# Nanobody substitutions against a DUF488 domain-containing protein

The target is a DUF488 domain-containing protein: MNIKLKRTYDAPEANDGYRVLVDRLWPRGIKKENLHADEWAKTIAPTTECRKTFNHDPERFDSFVSTYTAELNSNPDAETFVEQLKKLDLTTVTLLFSDKDTKYNNAVVLKKWLESKLK

The starting nanobody, numbered sequentially along the chain like the target: EVQLVESGGGLVEAGGSLRLSCVASGLDLSDYNLAWFRQVPGQEREFVSHITRGTGSTYYADSVKGRFTISRDNAKNAMYLQMNELKPDDTAVYYCAAKDISTLDFRAPESYSFWGQGTQVTVSS

Predicted starting complex, target first:
Amino acid sequence: MNIKLKRTYDAPEANDGYRVLVDRLWPRGIKKENLHADEWAKTIAPTTECRKTFNHDPERFDSFVSTYTAELNSNPDAETFVEQLKKLDLTTVTLLFSDKDTKYNNAVVLKKWLESKLK
Amino acid sequence: EVQLVESGGGLVEAGGSLRLSCVASGLDLSDYNLAWFRQVPGQEREFVSHITRGTGSTYYADSVKGRFTISRDNAKNAMYLQMNELKPDDTAVYYCAAKDISTLDFRAPESYSFWGQGTQVTVSS
Repeated sequence: MNIKLKRTYDAPEANDGYRVLVDRLWPRGIKKENLHADEWAKTIAPTTECRKTFNHDPERFDSFVSTYTAELNSNPDAETFVEQLKKLDLTTVTLLFSDKDTKYNNAVVLKKWLESKLK
Repeated sequence: EVQLVESGGGLVEAGGSLRLSCVASGLDLSDYNLAWFRQVPGQEREFVSHITRGTGSTYYADSVKGRFTISRDNAKNAMYLQMNELKPDDTAVYYCAAKDISTLDFRAPESYSFWGQGTQVTVSS
């Protein structure tokens, strides 16, 4: 399974495959019909407290990785999401995120976590 | 008022085919993930098939895989289930359902907010 990352504000492409919004909040300024998401994995996004502590600060990213990974490991919905991806027999999954920073964001952490679970 | 209305059920001999339709009013199906469930009296609703709104990715219960095909037509605000090679075990009331994309577990009936009233499919031996 190939896992891609794409900002919610970037255009959908045919090779995106299964498109999943992985933020807790809906992207500002995008109507539901325009996002073209197959799923909104809202309940596996970082908690509000985890997100606020990180505050989009790259210097806090290592701490954020630890905290968000621990949230994923203890979240039954994250386990359900992994099982659903396995059953869908997908070639490509694209994680949609709104953060302007394409290197230091929640989708990067989730991708690594999913890759470890889908082996 | 939201209504999902199934049609196309009936009596068919084993090995035969039926095509079920689900047409919505008061709801734009293009905004939802869609599924078929079925129910035998005295049993819980059983997941049959699912189709997503975005990519149209499909999933089938093992018992129907290879025989049933789910599809959607957003222009007609409709969803379909083509059922081939029908078996007596496929006898049930078939329900269409629509789910918000924010609810997980597309195989669980409790994930779905909108339901049709069902159409009877009876497969004779």

Every structure and binding outcome here is a computed prediction, with no affinity measurement behind it.

## CDR3 around Trp40

With Ser102Tyr, the predicted affinity of the nanobody for the target rises sharply. Both the serine and the tyrosine rest against the target's Trp40, but an aromatic ring offers more surface, which may explain the gain. CDR2 shifts too. Its Arg53 gains a salt bridge to target Asp38 and moves a hydrogen bond from the backbone of Ala37 to that of His36, while its Thr52 leaves Asp38 and meets Leu88. This mutant becomes the parent sequence.

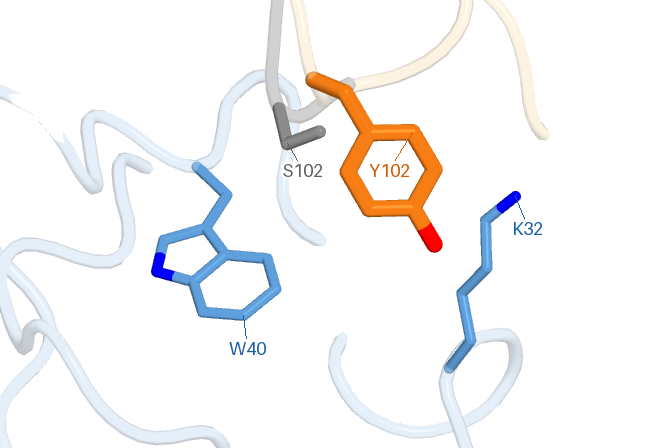
Ser102Tyr near target Lys32 and Trp40, with the old side chain in gray, the new one in orange and target residues in blue. Here and below, any dashes link polar atoms that lie close in one sampled model; the text goes by what most predictions agree on, which may be fewer bonds.

In terms of predicted binding, Ala108Ser is a long step backward from the parent sequence. Neither residue makes lasting contact with the target, yet the salt bridge from binder Asp100 to target Lys32 disappears, as does Thr52's contact with target Leu88. An indirect effect on the shape of CDR3 is possible, but the contacts do not establish a cause.

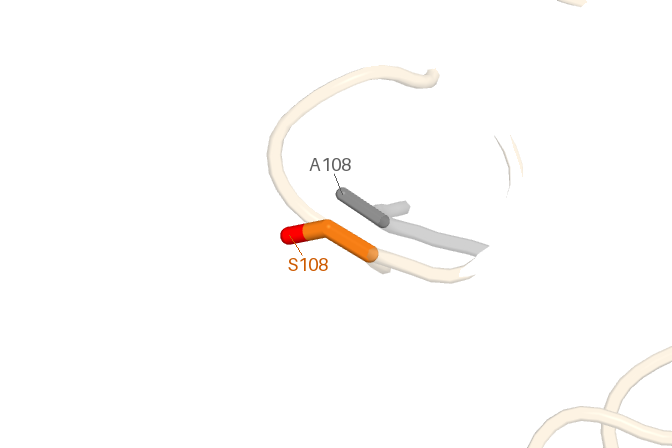
Ala108Ser, with no target residue near enough to draw.

What happens to predicted binding with Tyr102Ser + Asp105Leu is that it goes down steeply. Asp105 only grazes the target's Gln84, whereas leucine lies against Thr80 and hydrogen-bonds to Gln84 through its backbone. Ser102 still touches Trp40, and binder Thr52 returns to target Asp38 while losing Tyr18 and Leu88. Giving up the tyrosine plausibly contributes, but the two substitutions cannot be separated here. Tyr102 and Asp105 stay.

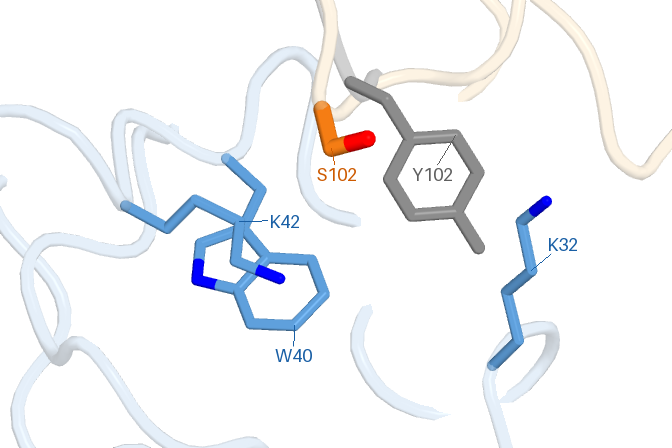
Tyr102Ser beside target Lys32, Trp40 and Lys42.

## The CDR2 edge near Leu88

What is modeled next is Ser57Ile, and it appears to impair binding severely. The serine sits at the fringe of the target's Leu88 and Leu90. A hydrophobic residue might seem a natural partner for them, but the mutant has no reliably predicted binding position. The branched isoleucine may simply need more room than this spot offers.

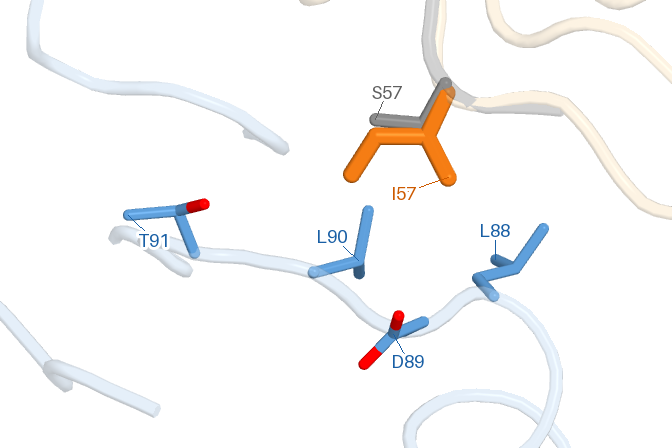
Ser57Ile laid onto the parent's pose, near target Leu88, Asp89, Leu90 and Thr91.

## The hydrophobic residues of CDR3

With the parent sequence as the baseline, Leu104Lys greatly lowers predicted affinity. Leucine nestles against the target's Glu39, Ala41 and Asp77. Despite those nearby acids, lysine forms no salt bridge and makes only a backbone hydrogen bond to Gln84. The binder's Asp100 also loses target Lys32, and Arg53 loses its bond to His36. The site seems to favor snug nonpolar packing over an opposite charge.

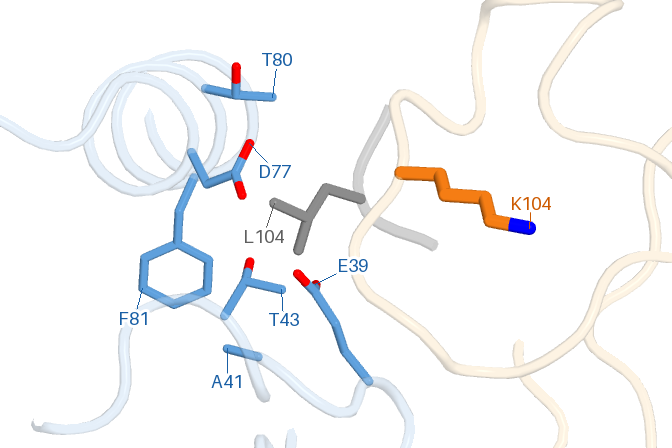
Leu104Lys among target Glu39, Ala41, Thr43, Asp77, Thr80 and Phe81.

With Ile101Thr, computed affinity falls a long way. Ile101 is lodged among the target's Trp26, Lys32, Asp38, Glu39 and Trp40, and its backbone hydrogen-bonds to that of Trp40. Threonine keeps the branched shape but is smaller and more polar, and the complex can no longer be modeled with confidence. Isoleucine's hydrophobic bulk probably anchors the loop beside the tryptophans.

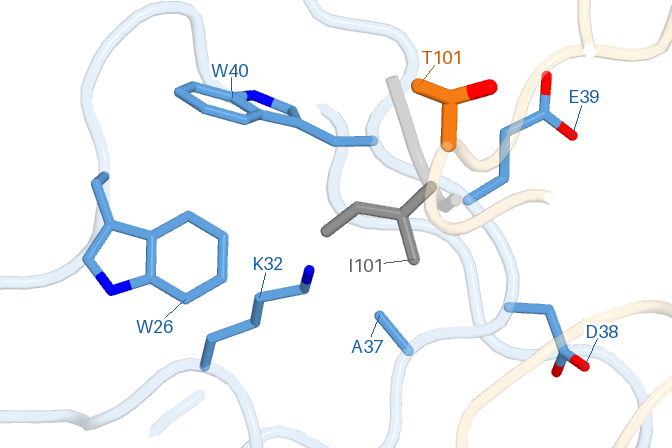
Ile101Thr laid onto the parent's pose, surrounded by target Trp26, Lys32, Ala37, Asp38, Glu39 and Trp40.

## CDR2 and CDR3 together

In terms of predicted binding, Gly56Leu is an improvement over the parent sequence. Neither glycine nor leucine holds a contact with the target, so the contacts offer no explanation. Replacing glycine restricts backbone motion and might steady CDR2, though that is conjecture. The parent sequence now carries Leu56 and Tyr102.

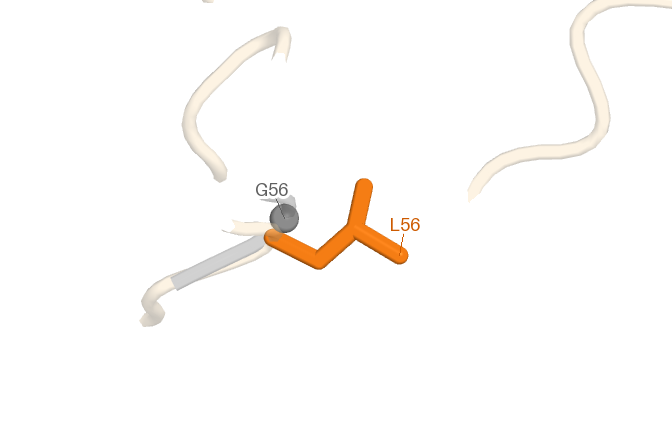
Gly56Leu, with no target residue within drawing range.

What happens with Tyr102Ser + Thr103Val is that predicted binding goes down. Serine keeps the contact with target Trp40, while valine loses Thr103's faint touch on Glu39. Binder Arg53 lets go of target His36, Thr52 trades Leu88 for Asp38, and Asp31 picks up Lys32. As before, removing the tyrosine coincides with the loss of Arg53's bond to His36, hinting that the two loops are coupled. Neither substitution can be blamed alone, and neither is kept.

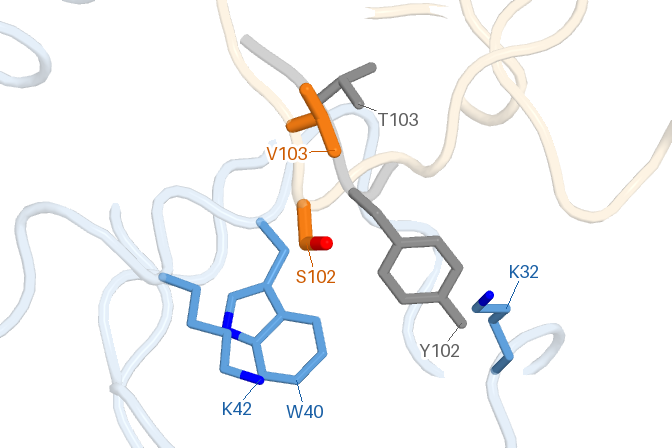
The Tyr102Ser + Thr103Val mutant, with target Lys32, Trp40 and Lys42.

What is modeled in this case is Arg53Met, and it appears to weaken binding drastically. In the parent sequence, arginine lies against the target's His36 and Asp38, hydrogen-bonding to the backbone of the first and forming a salt bridge with the second. Uncharged methionine can reproduce neither bond, and no dependable pose emerges. With Tyr102 present, the binder seems to rely on these polar links.

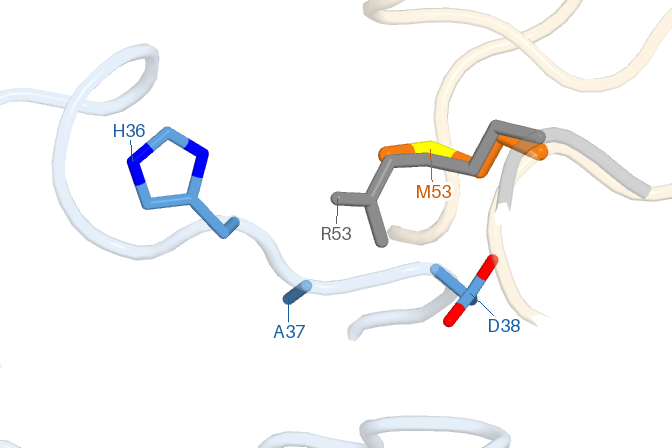
Arg53Met laid onto the parent's pose, next to target His36, Ala37 and Asp38.

Against the parent sequence that now includes Leu56, Ser57Ile again lowers predicted affinity heavily. Serine's light touch on target Leu88 and Leu90 gives way to a complex with no settled arrangement. The same result with either glycine or leucine next door supports the idea that position 57 suits a small or polar residue.

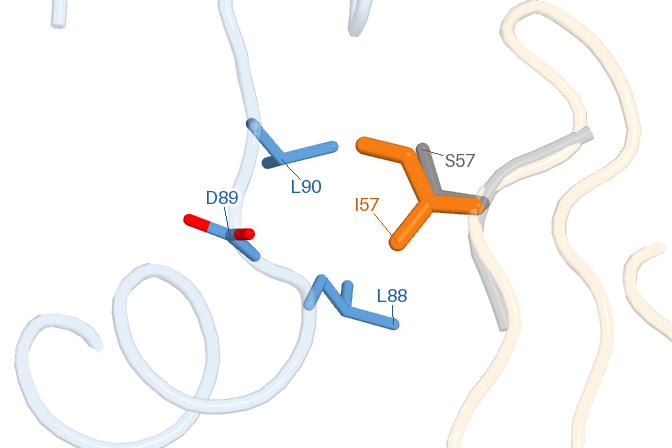
Ser57Ile laid onto the parent's pose, alongside target Leu88, Asp89 and Leu90.

With Leu104Ile + Phe106Leu, modeled affinity drops sharply. Leu104 normally fits against the target's Glu39, Ala41 and Asp77, and Phe106 covers its helical residues Gln84, Lys87 and Leu88. Both replacements are hydrophobic, but one moves a branch point and the other removes a ring, and the mutant cannot be placed reliably. Shape probably matters here, although either substitution could be responsible.

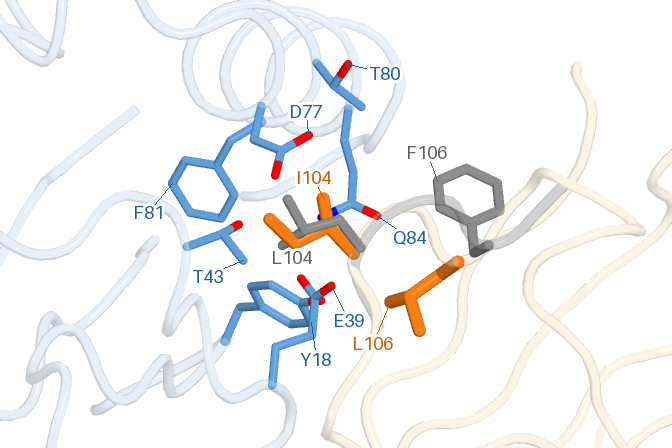
Leu104Ile + Phe106Leu, with target Tyr18, Glu39, Thr43, Asp77, Thr80, Phe81 and Gln84.

In terms of computed binding, Arg53Met + Tyr102Ser is a step forward from the parent sequence. Methionine gives up arginine's links to target His36 and Asp38 and leans on Lys32, whose long hydrocarbon stem suits a nonpolar neighbor. Ser102 remains against Trp40. Binder Asp31 now touches Lys32 and hydrogen-bonds to it through its backbone, and Thr52 regains its hydrogen bond to Asp38. In exchange, Thr52, Thr55 and Ile101 lose contact with target Leu88, Gly17 and Asp38, respectively.

This mutant differs from the Arg53Met mutant only at position 102, so methionine's value depends on what sits there. Both positions lie near target Lys32, and the smaller serine may let methionine settle against it. The parent sequence now has Met53 and Leu56, with serine restored at 102.

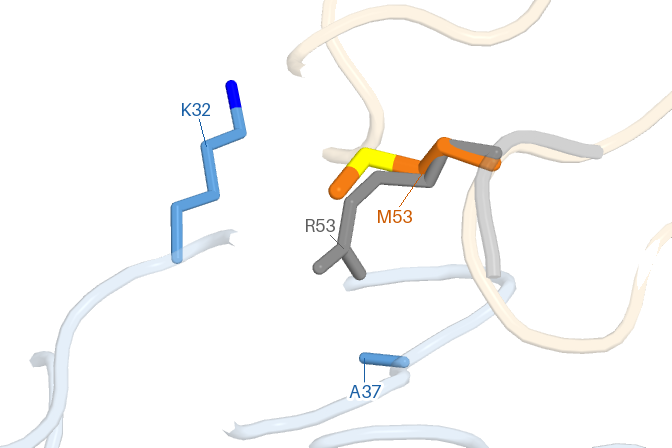
Arg53Met near target Lys32 and Ala37, with the previous binder laid onto the new pose.

## CDR2 at Asp38

What happens to predicted binding with Thr55Gln is that it goes down by a wide margin. Threonine sits against the target's Arg19 and Asp38, hydrogen-bonding to Asp38 through both side chain and backbone. The longer glutamine merely brushes these residues, along with Pro12, Gly17 and His36. Binder Asp31 loses target Lys32 and Ser57 loses Tyr18, though Leu104 gains Ala41. Glutamine's polar tip probably reaches too far to replace the hydroxyl.

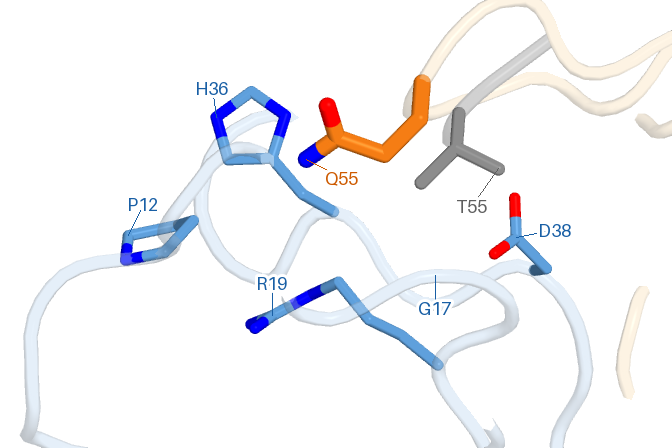
Thr55Gln amid target Pro12, Gly17, Arg19, His36 and Asp38.

The next mutant modeled is Thr55Asn, and it appears to impair binding greatly. Asparagine keeps the backbone hydrogen bond to target Asp38, and binder Gly54 adds its own. The new side chain, however, rests on target Gly17 and bonds to its backbone, abandoning Arg19 and Asp38. Both amides thus lose threonine's side-chain bond to Asp38, which suggests that polarity alone is not enough. Thr55 stays.

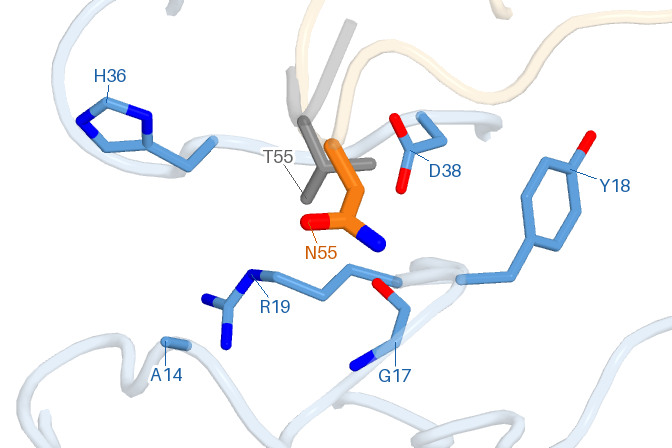
Thr55Asn with target Ala14, Gly17, Tyr18, Arg19, His36 and Asp38.

## CDR1 at Lys32

Relative to the parent sequence, Asp31Gly keeps predicted affinity about at baseline. Glycine loses the aspartate's packing against target Lys32 but preserves the backbone hydrogen bond to it. The main chain therefore seems to supply what matters here. The parent sequence retains Asp31.

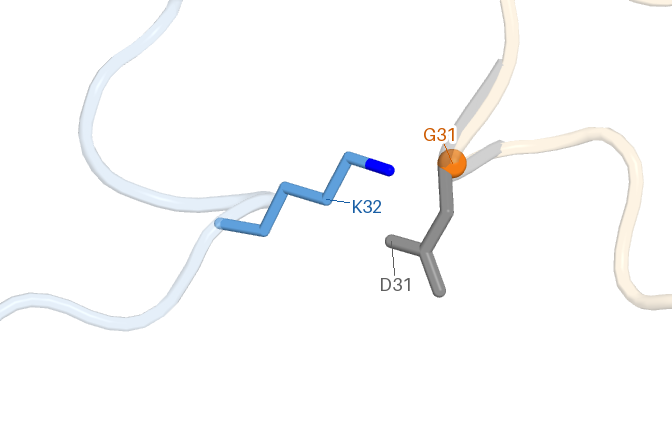
Asp31Gly next to target Lys32.

## What the target wants from a binder

The best design overall is the starting nanobody with Arg53Met + Gly56Leu. It is predicted to bind far better than the start, with a confidently modeled interface.

Its sequence is: EVQLVESGGGLVEAGGSLRLSCVASGLDLSDYNLAWFRQVPGQEREFVSHITMGTLSTYYADSVKGRFTISRDNAKNAMYLQMNELKPDDTAVYYCAAKDISTLDFRAPESYSFWGQGTQVTVSS

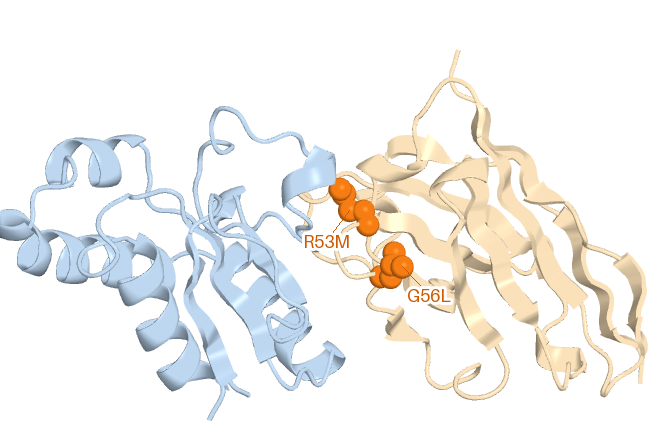
The final complex, with the target in pale blue, the binder in pale orange and the side chains that differ from the start as orange spheres.

The predictions favor a hydrophobic CDR3 with well-fitted side chains. Ile101 sits by the target's Trp26 and Trp40, Leu104 against Glu39, Asp77 and Phe81, and Phe106 on Gln84 and Leu88. Around that core, binder Asp100 forms a salt bridge with target Lys32, and binder Tyr59 rests on Lys87 and Leu88.

In CDR2, they favor short hydroxyl-bearing side chains, with Thr52 and Thr55 bonding to target Asp38 and Ser57 against Tyr18. Leucine is preferred to glycine at 56, for reasons the contacts leave open. Binder positions 53 and 102 are best chosen together: arginine pairs well with tyrosine, and methionine with serine does better still. Position 31 can do without its side chain.

The models argue against Met53 combined with Tyr102, amides at 55, isoleucine at 57, threonine at 101, lysine at 104, and the Leu104Ile + Phe106Leu pair. They also disfavor serine at 108, even though that position makes no steady contact with the target.